Designing a minibinder against bacterial DNA polymerase III

The target is bacterial DNA polymerase III, possibly a single domain of it.

Target sequence: MEVNDIVLFDHQLLLNRSNNIDYKEGIIKSTISLMNFLKKNDLLIGIDPFNEDGSIKENIVIRKSNVTDEGFQLFVKPVNNWWNALDRGTPPEKVTILENGLKKILAAKK

Starting binder: NIYYIFIDLNNAEIVDIDGVEYLRIYIFLYEDDDDDDDDDFISIFYIEFKLEDIDPDELKDFLEEFAKENFLPYLIDDDDDDDIVVIIIN

In silico complex, binder last:
Amino acid sequence: MEVNDIVLFDHQLLLNRSNNIDYKEGIIKSTISLMNFLKKNDLLIGIDPFNEDGSIKENIVIRKSNVTDEGFQLFVKPVNNWWNALDRGTPPEKVTILENGLKKILAAKK
Amino acid sequence: NIYYIFIDLNNAEIVDIDGVEYLRIYIFLYEDDDDDDDDDFISIFYIEFKLEDIDPDELKDFLEEFAKENFLPYLIDDDDDDDIVVIIIN
Repeated sequence: MEVNDIVLFDHQLLLNRSNNIDYKEGIIKSTISLMNFLKKNDLLIGIDPFNEDGSIKENIVIRKSNVTDEGFQLFVKPVNNWWNALDRGTPPEKVTILENGLKKILAAKK
Repeated sequence: NIYYIFIDLNNAEIVDIDGVEYLRIYIFLYEDDDDDDDDDFISIFYIEFKLEDIDPDELKDFLEEFAKENFLPYLIDDDDDDDIVVIIIN
């Protein structure tokens, strides 16, 4: 059986989990933080989540082929930990969990 | 730590991509740690199979192998005794 490339992040899927305005604003802010982090750290391949005017694209889908091996490792564990922290009240702009996760991933490469 | 990979066949969807029907299957990753929070956020991944290519008798074994092959190298740490549990929800 052939599978399509794994989807690691689908912005519209997350937005559509609730009609609550505060929830949607939180998802938008956290998505901006995540996409900035991925782009700043050169983790993206062949995809740019931002429009020419600097705003975020509405239909972002990040696949396994859209990230480096380090980017995939980030999505598998640190991104999930970061989402849990946001759910518990961490501000969406705070990406410390992602920074520490990337440090660990890079240190393990030697 | 124990890492759970949930593969949700119960909520699988049929999607059309360029006139071809696919079965979309959602995958949830969860780490069991010492935290006792009630409602952890779970990262949502998904994969898609061309619907006509699916063998129902082999699907569950294929999904289990797929999950281990794609996630196991990135969840197990050399200096820890980490375990991975794959659970298929149907």

Every structure and outcome here is a computed prediction, and none rests on a binding measurement.

1. In this model, Y22F with F71E appears to leave the binder worse at binding the target, so the starting design remains the running best. Phe71, on the binder's first helix, rests against the target's Phe72 and Val76, whereas Glu71 finds no lasting partner. Strand residue Phe22 sits more firmly against target Asn4 than the tyrosine does. The likelier cost is a carboxylate facing a hydrophobic patch, though the two changes are not tested apart.

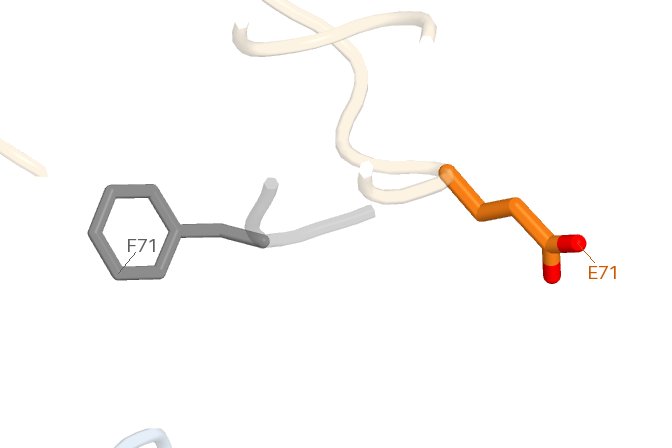
Close-up of F71E with the old binder laid onto the new pose, the old side chain gray and the new one orange; target residues, blue in these close-ups, are too distant to be drawn here. Each close-up shows one of several predicted models, with close polar atoms joined by dashes; the description keeps to bonds found in a majority of the models.

2. If F49I is tested, it is predicted to come out ahead of the running best, and it is carried forward. On the binder's fourth strand, Phe49 touches target Val3, while Ile49 reaches both Val3 and Met1. A branched aliphatic side chain probably fits this hydrophobic end of the target more snugly than a flat ring. The gain comes even though the binder's Asp40 and Phe41 lose their contacts with target Asn84.

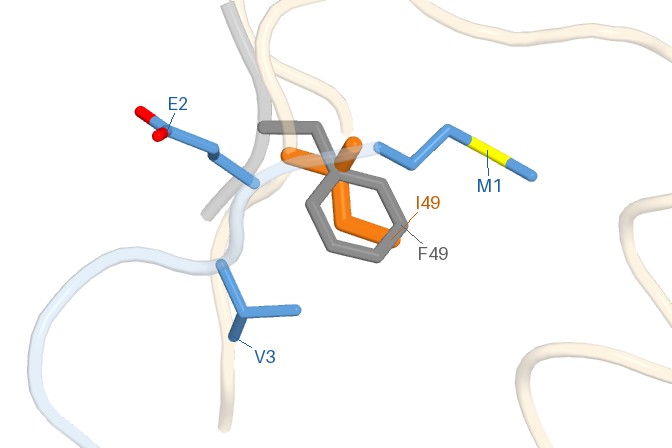
Close-up of F49I with target Met1, Glu2 and Val3.

3. If Y3I and N70W are introduced, the predicted verdict is no real change in binding, and neither is kept. On the binder's first strand, Ile3 gives up the tyrosine's contact with target Lys77. On the helix, Trp70 still touches target Ile6 but replaces the asparagine's hydrogen bond to Lys64 with packing against that lysine. Either the lost interactions matter little, or the larger ring makes up for them.

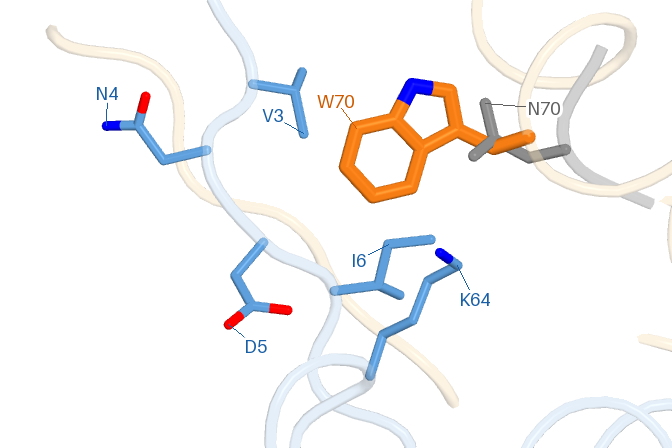
Close-up of N70W with target residues including Ile6 and Lys64.

4. Grafting F45M and Y74W onto the running best leaves its modelled grip on the target about the same, and the variant is set aside. The binder's strand residue Met45 meets target Leu8 and Phe75 just as the phenylalanine does. Its helix residue Trp74 covers target Phe72, Gln73 and Val76, as the tyrosine does. Both sites seem to accept another sizeable, mostly nonpolar side chain.

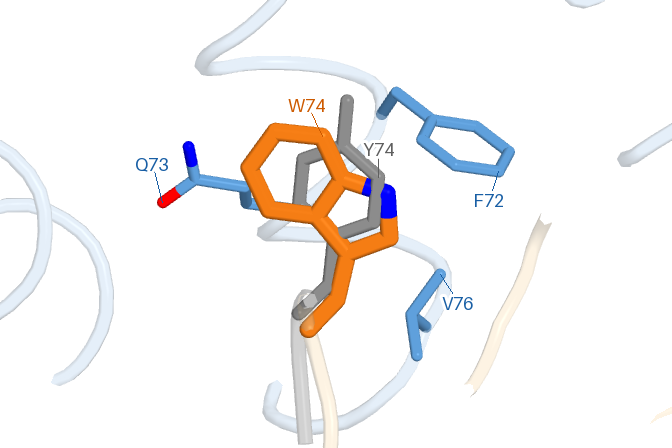
Close-up of Y74W with target Phe72, Gln73 and Val76.

5. In this model, I42T with L59F appears to leave the binder no better or worse, so the running best stands. The binder's loop residue 42 only grazes the target, at Arg17 and Asn84 as isoleucine and at Arg17 and Asn80 as threonine. On the helix, Phe59 keeps the leucine's contact with target Met1. Neither side chain gains or loses a firm partner, which fits the flat result.

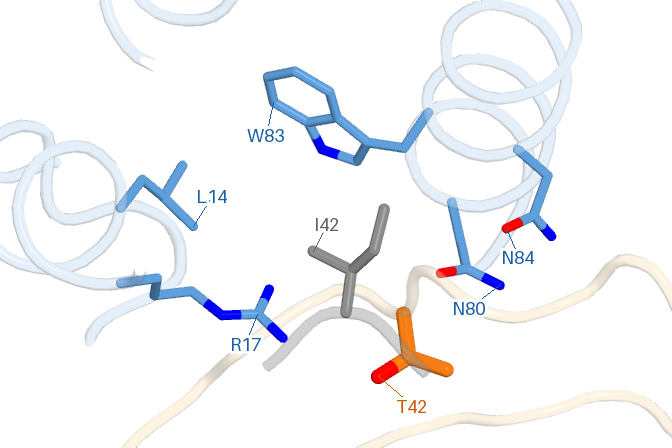
Close-up of I42T with target residues including Arg17, Asn80 and Asn84.

6. If Y46I and I49Y are tested, they are expected to come out far behind the running best, and both are dropped. The binder's Tyr46 pairs its backbone with the target strand at Val7, lies against Val7, Asp10 and Leu13, and hydrogen-bonds to Asp10. Ile46 keeps only the Val7 interactions, while Tyr49 touches target Val3 but loses Met1. Weakening the binder's fourth strand at two points probably explains the size of the loss.

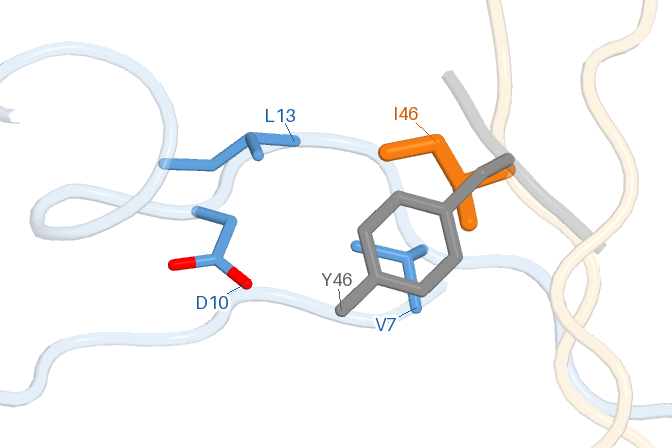
Close-up of Y46I with target Val7, Asp10 and Leu13.

7. If I42M and L72A are introduced, the predicted verdict is improvement, and both join the running best. The binder's Met42 settles against target Trp83, where the isoleucine only skims Arg17 and Asn84. A long, flexible side chain may reach that ring more easily. Helix position 72 of the binder stays off the target as either residue, but nearby Phe71 gains contact with target Ile6 and Leu75 gains a backbone hydrogen bond to target Lys77. Either change could be responsible for the gain.

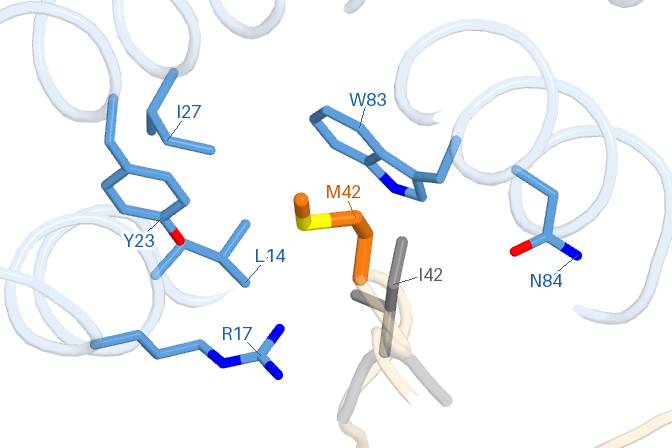
Close-up of I42M with target residues including Arg17, Trp83 and Asn84.

8. Grafting Y46F and E58D onto the running best loosens its modelled grip, so neither is retained. The binder's Phe46 preserves the strand pairing and the contacts with target Val7 and Leu13, but without a hydroxyl it loses Asp10. Helix residue 58 merely brushes target Met1 as either acid. The missing hydrogen bond is therefore the more plausible cause.

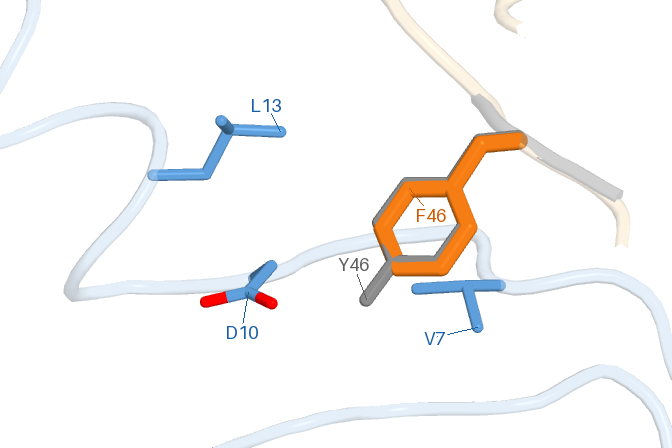
Close-up of Y46F with target Val7, Asp10 and Leu13.

9. In this model, I47H with I54W appears to leave the binder much worse at binding, and the variant is discarded. The binder's strand residue Ile47 nestles against target Val3 and Ile6, whereas the more polar His47 only skims Asn4, Asp5 and Ile6. In the following loop, Trp54 loses the isoleucine's hold on target Met1. The backbone bond between binder Glu48 and target Asn4 also disappears, suggesting that this nonpolar packing helps keep the strands together.

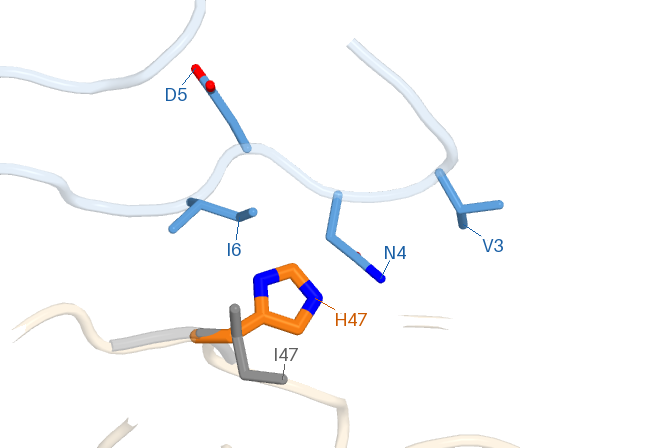
Close-up of I47H with target Val3, Asn4, Asp5 and Ile6.

10. If F41L and F45V are tested, they are predicted to fall behind the running best, which stays as it is. The binder's Phe45 spans target Leu8 and Val76, but Val45 reaches only Leu8. Loop residue Leu41 touches target Asn84 and lacks the backbone hydrogen bond that Phe41 makes to Arg17. Since methionine is tolerated at 45 in variant 4, valine may simply be too short, although the loop change could also contribute.

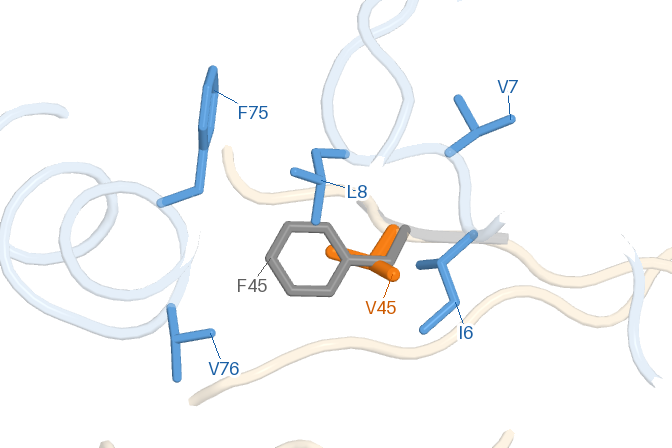
Close-up of F45V with target residues including Leu8, Phe75 and Val76.

11. If Y26M and E58D are introduced, the predicted verdict is impairment, and they are not carried forward. Tyr26, on the binder's third strand, leans on target Leu13, and Met26 loses that contact. Asp58 remains marginal to target Met1, but the binder's Ile54 and Leu59 both slip away from that methionine. The loss could arise at either site, and E58D, shared with variant 8, cannot be assumed harmless.

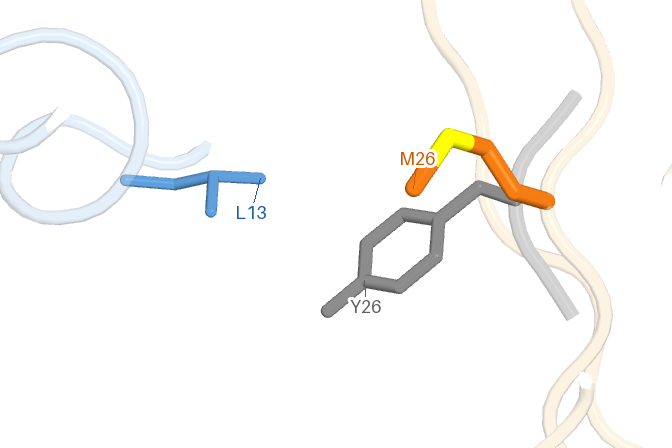
Close-up of Y26M with target Leu13.

12. Grafting Y26W and F71Q onto the running best greatly loosens its modelled grip, and both are rejected. The binder's Trp26 still meets target Leu13, but Gln71 abandons the phenylalanine's contacts with target Ile6 and Phe72. Binder residues Leu29, Ser43 and Ile44 lose packing too. Together with variant 1, this suggests that a polar side chain suits position 71 poorly, charged or not, though the bulk of Trp26 may share the blame.

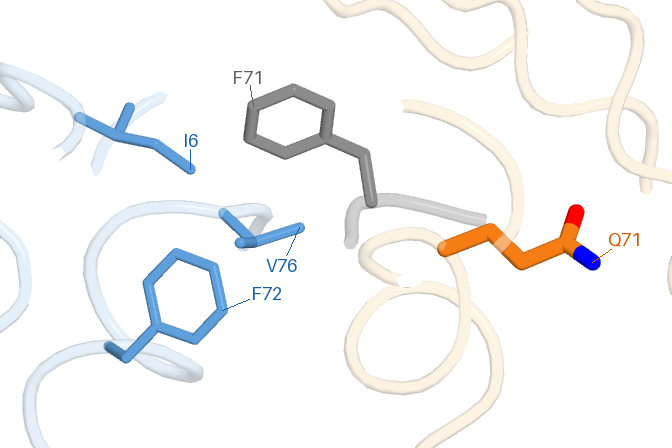
Close-up of F71Q with target Ile6, Phe72 and Val76.

13. In this model, L59I appears to make the binder neither better nor worse, so leucine stays. Both side chains reach from the binder's helix to target Met1, as phenylalanine does in variant 5. This position seems to accept a range of hydrophobic shapes.

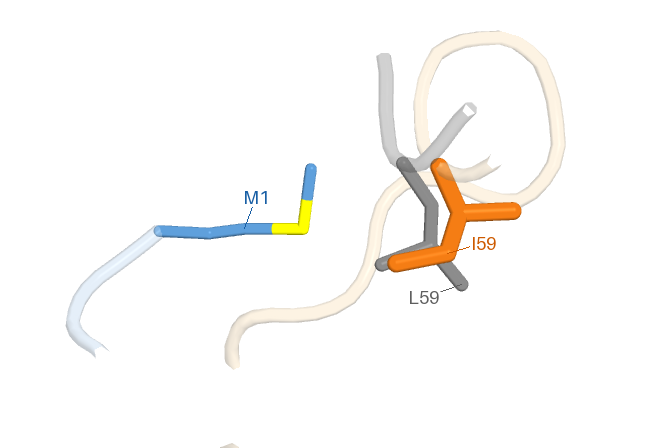
Close-up of L59I with target Met1.

14. If Y46D and E48R are tested, they are expected to trail the running best, and neither is kept. Both binder residues keep their backbone bonds to the target strand. However, Asp46 loses target Asp10 and Leu13, while Arg48 gives up side-chain packing with Asn4 and lies close to the target's positively charged Arg63. Lost contact and charge repulsion probably both count against the variant.

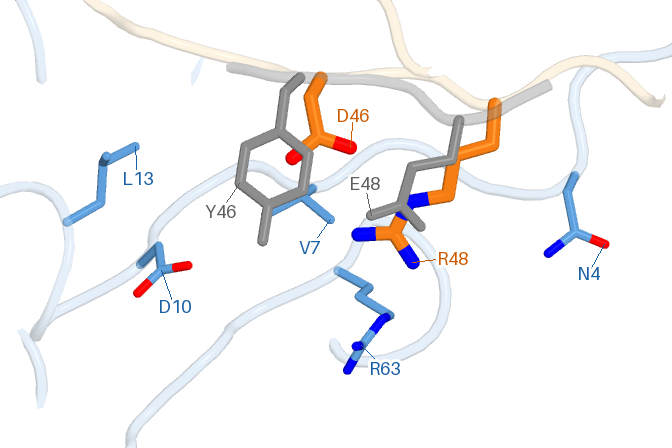
Close-up of E48R and Y46D with target Asn4, Val7, Asp10, Leu13 and Arg63.

15. If F41E and Y46M are introduced, the predicted verdict is weaker binding, leaving the running best in place. The binder's Met46 retains target Val7 and Leu13 but, like the other replacements for Tyr46, loses Asp10. Glu41 trades a backbone hydrogen bond with target Arg17 for bonds with Asn80 and Asn84, and brings a negative charge close to target Asp87. Either that repulsion or the lost Asp10 bond could explain the decline.

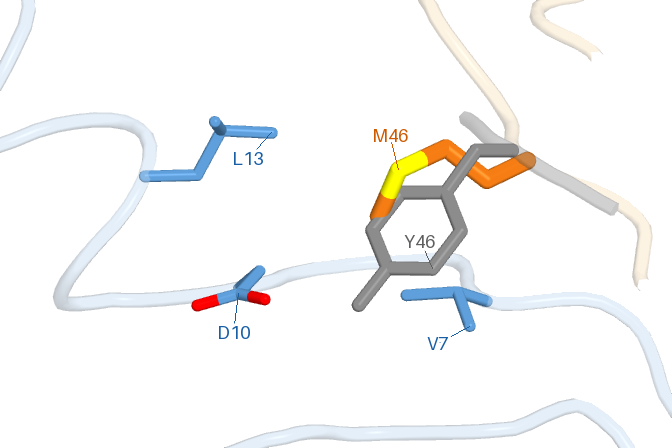
Close-up of Y46M with target Val7, Asp10 and Leu13.

16. Grafting E52K and V86K onto the running best improves its modelled grip, and both are adopted. Neither binder position, 52 in a loop or 86 on the fifth strand, has a lasting target contact before or after, so direct contacts do not explain the gain. Elsewhere, the binder's Leu29, Asp34 and Asp40 gain hydrogen bonds to target Asn80, Asn84 and Arg17 respectively, while its Ser43 loses a bond to Asn80 and its Asp77 a salt bridge to Lys77. The lysines may act indirectly by tempering the binder's strong negative charge.

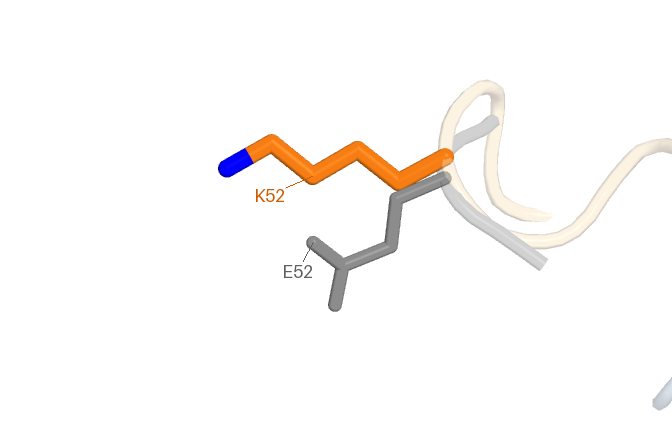
Close-up of E52K, with no target residue near enough to be drawn.

17. In this model, D57E appears to leave binding essentially as it is, and it is not taken up. This position on the binder's helix makes no sustained contact with the target as either residue. Lengthening the side chain while keeping its charge would be expected to do little there.

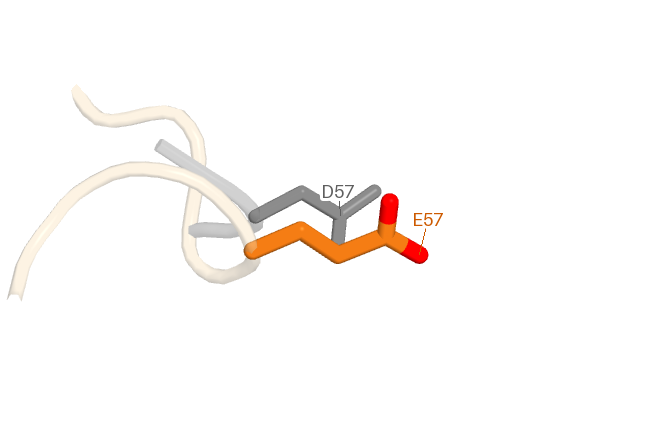
Close-up of D57E, with no target residue near enough to be drawn.

18. If D37N is tested, it is predicted to come out about level with the running best, so aspartate stays. Residue 37 lies in the binder's acidic loop and holds no target residue in either form. Removing this one charge seems to matter little.

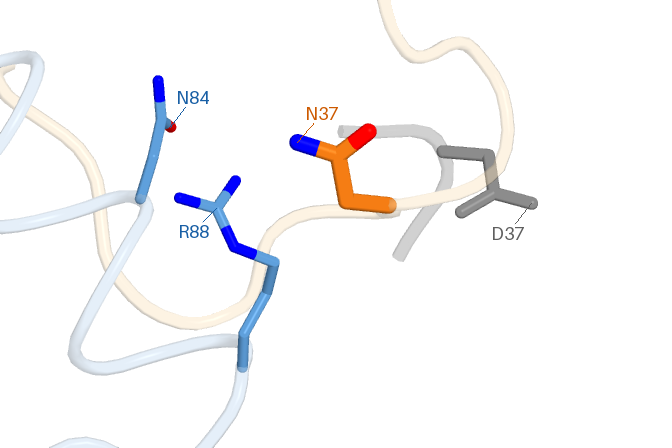
Close-up of D37N with target Asn84 and Arg88, the old binder laid onto the new pose.

The overall best is variant 16, which carries I42M, F49I, E52K, L72A and V86K. It is predicted to bind far better than the starting design, and its interface is modelled with confidence.

Final binder: NIYYIFIDLNNAEIVDIDGVEYLRIYIFLYEDDDDDDDDDFMSIFYIEIKLKDIDPDELKDFLEEFAKENFAPYLIDDDDDDDIVKIIIN

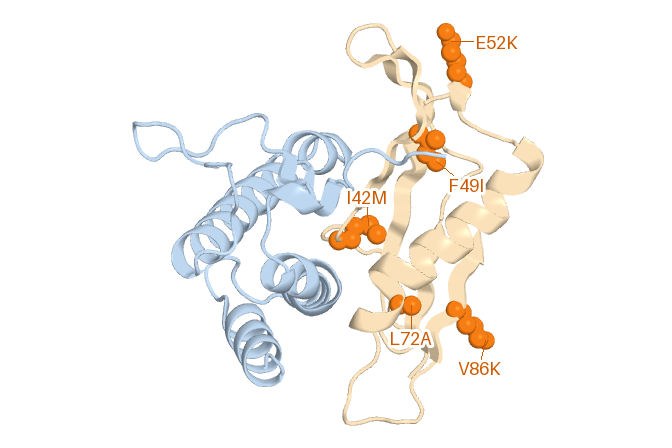
The whole final complex, with the target pale blue, the binder pale orange and the side chains that differ from the start as orange spheres.

The predictions favor a binder strand that pairs with the target's backbone at Asn4 and Val7, with nonpolar side chains covering target Met1, Val3 and Ile6. Isoleucine at binder position 49 is the one gain traced to a single change; the other preferences are inferred mostly from paired changes. Ile47 and Ile54 suit the same patch, and position 59 accepts leucine, isoleucine or phenylalanine. Position 46 favors tyrosine, the only residue tried that both reaches target Leu13 and hydrogen-bonds to Asp10.

Against the target's helices, the predictions favor phenylalanine or methionine at binder position 45, phenylalanine at 71, tyrosine or tryptophan at 74, and tyrosine at 26. In the final model, the binder's Phe41 lies among target Tyr23, Ile27, Trp83 and Leu86, and Met42 rests on Arg17, so large nonpolar residues look suitable in that loop too. The models argue against polar residues at binder positions 47 and 71, a short side chain at 45, added positive charge near target Arg63, and added negative charge near target Asp87.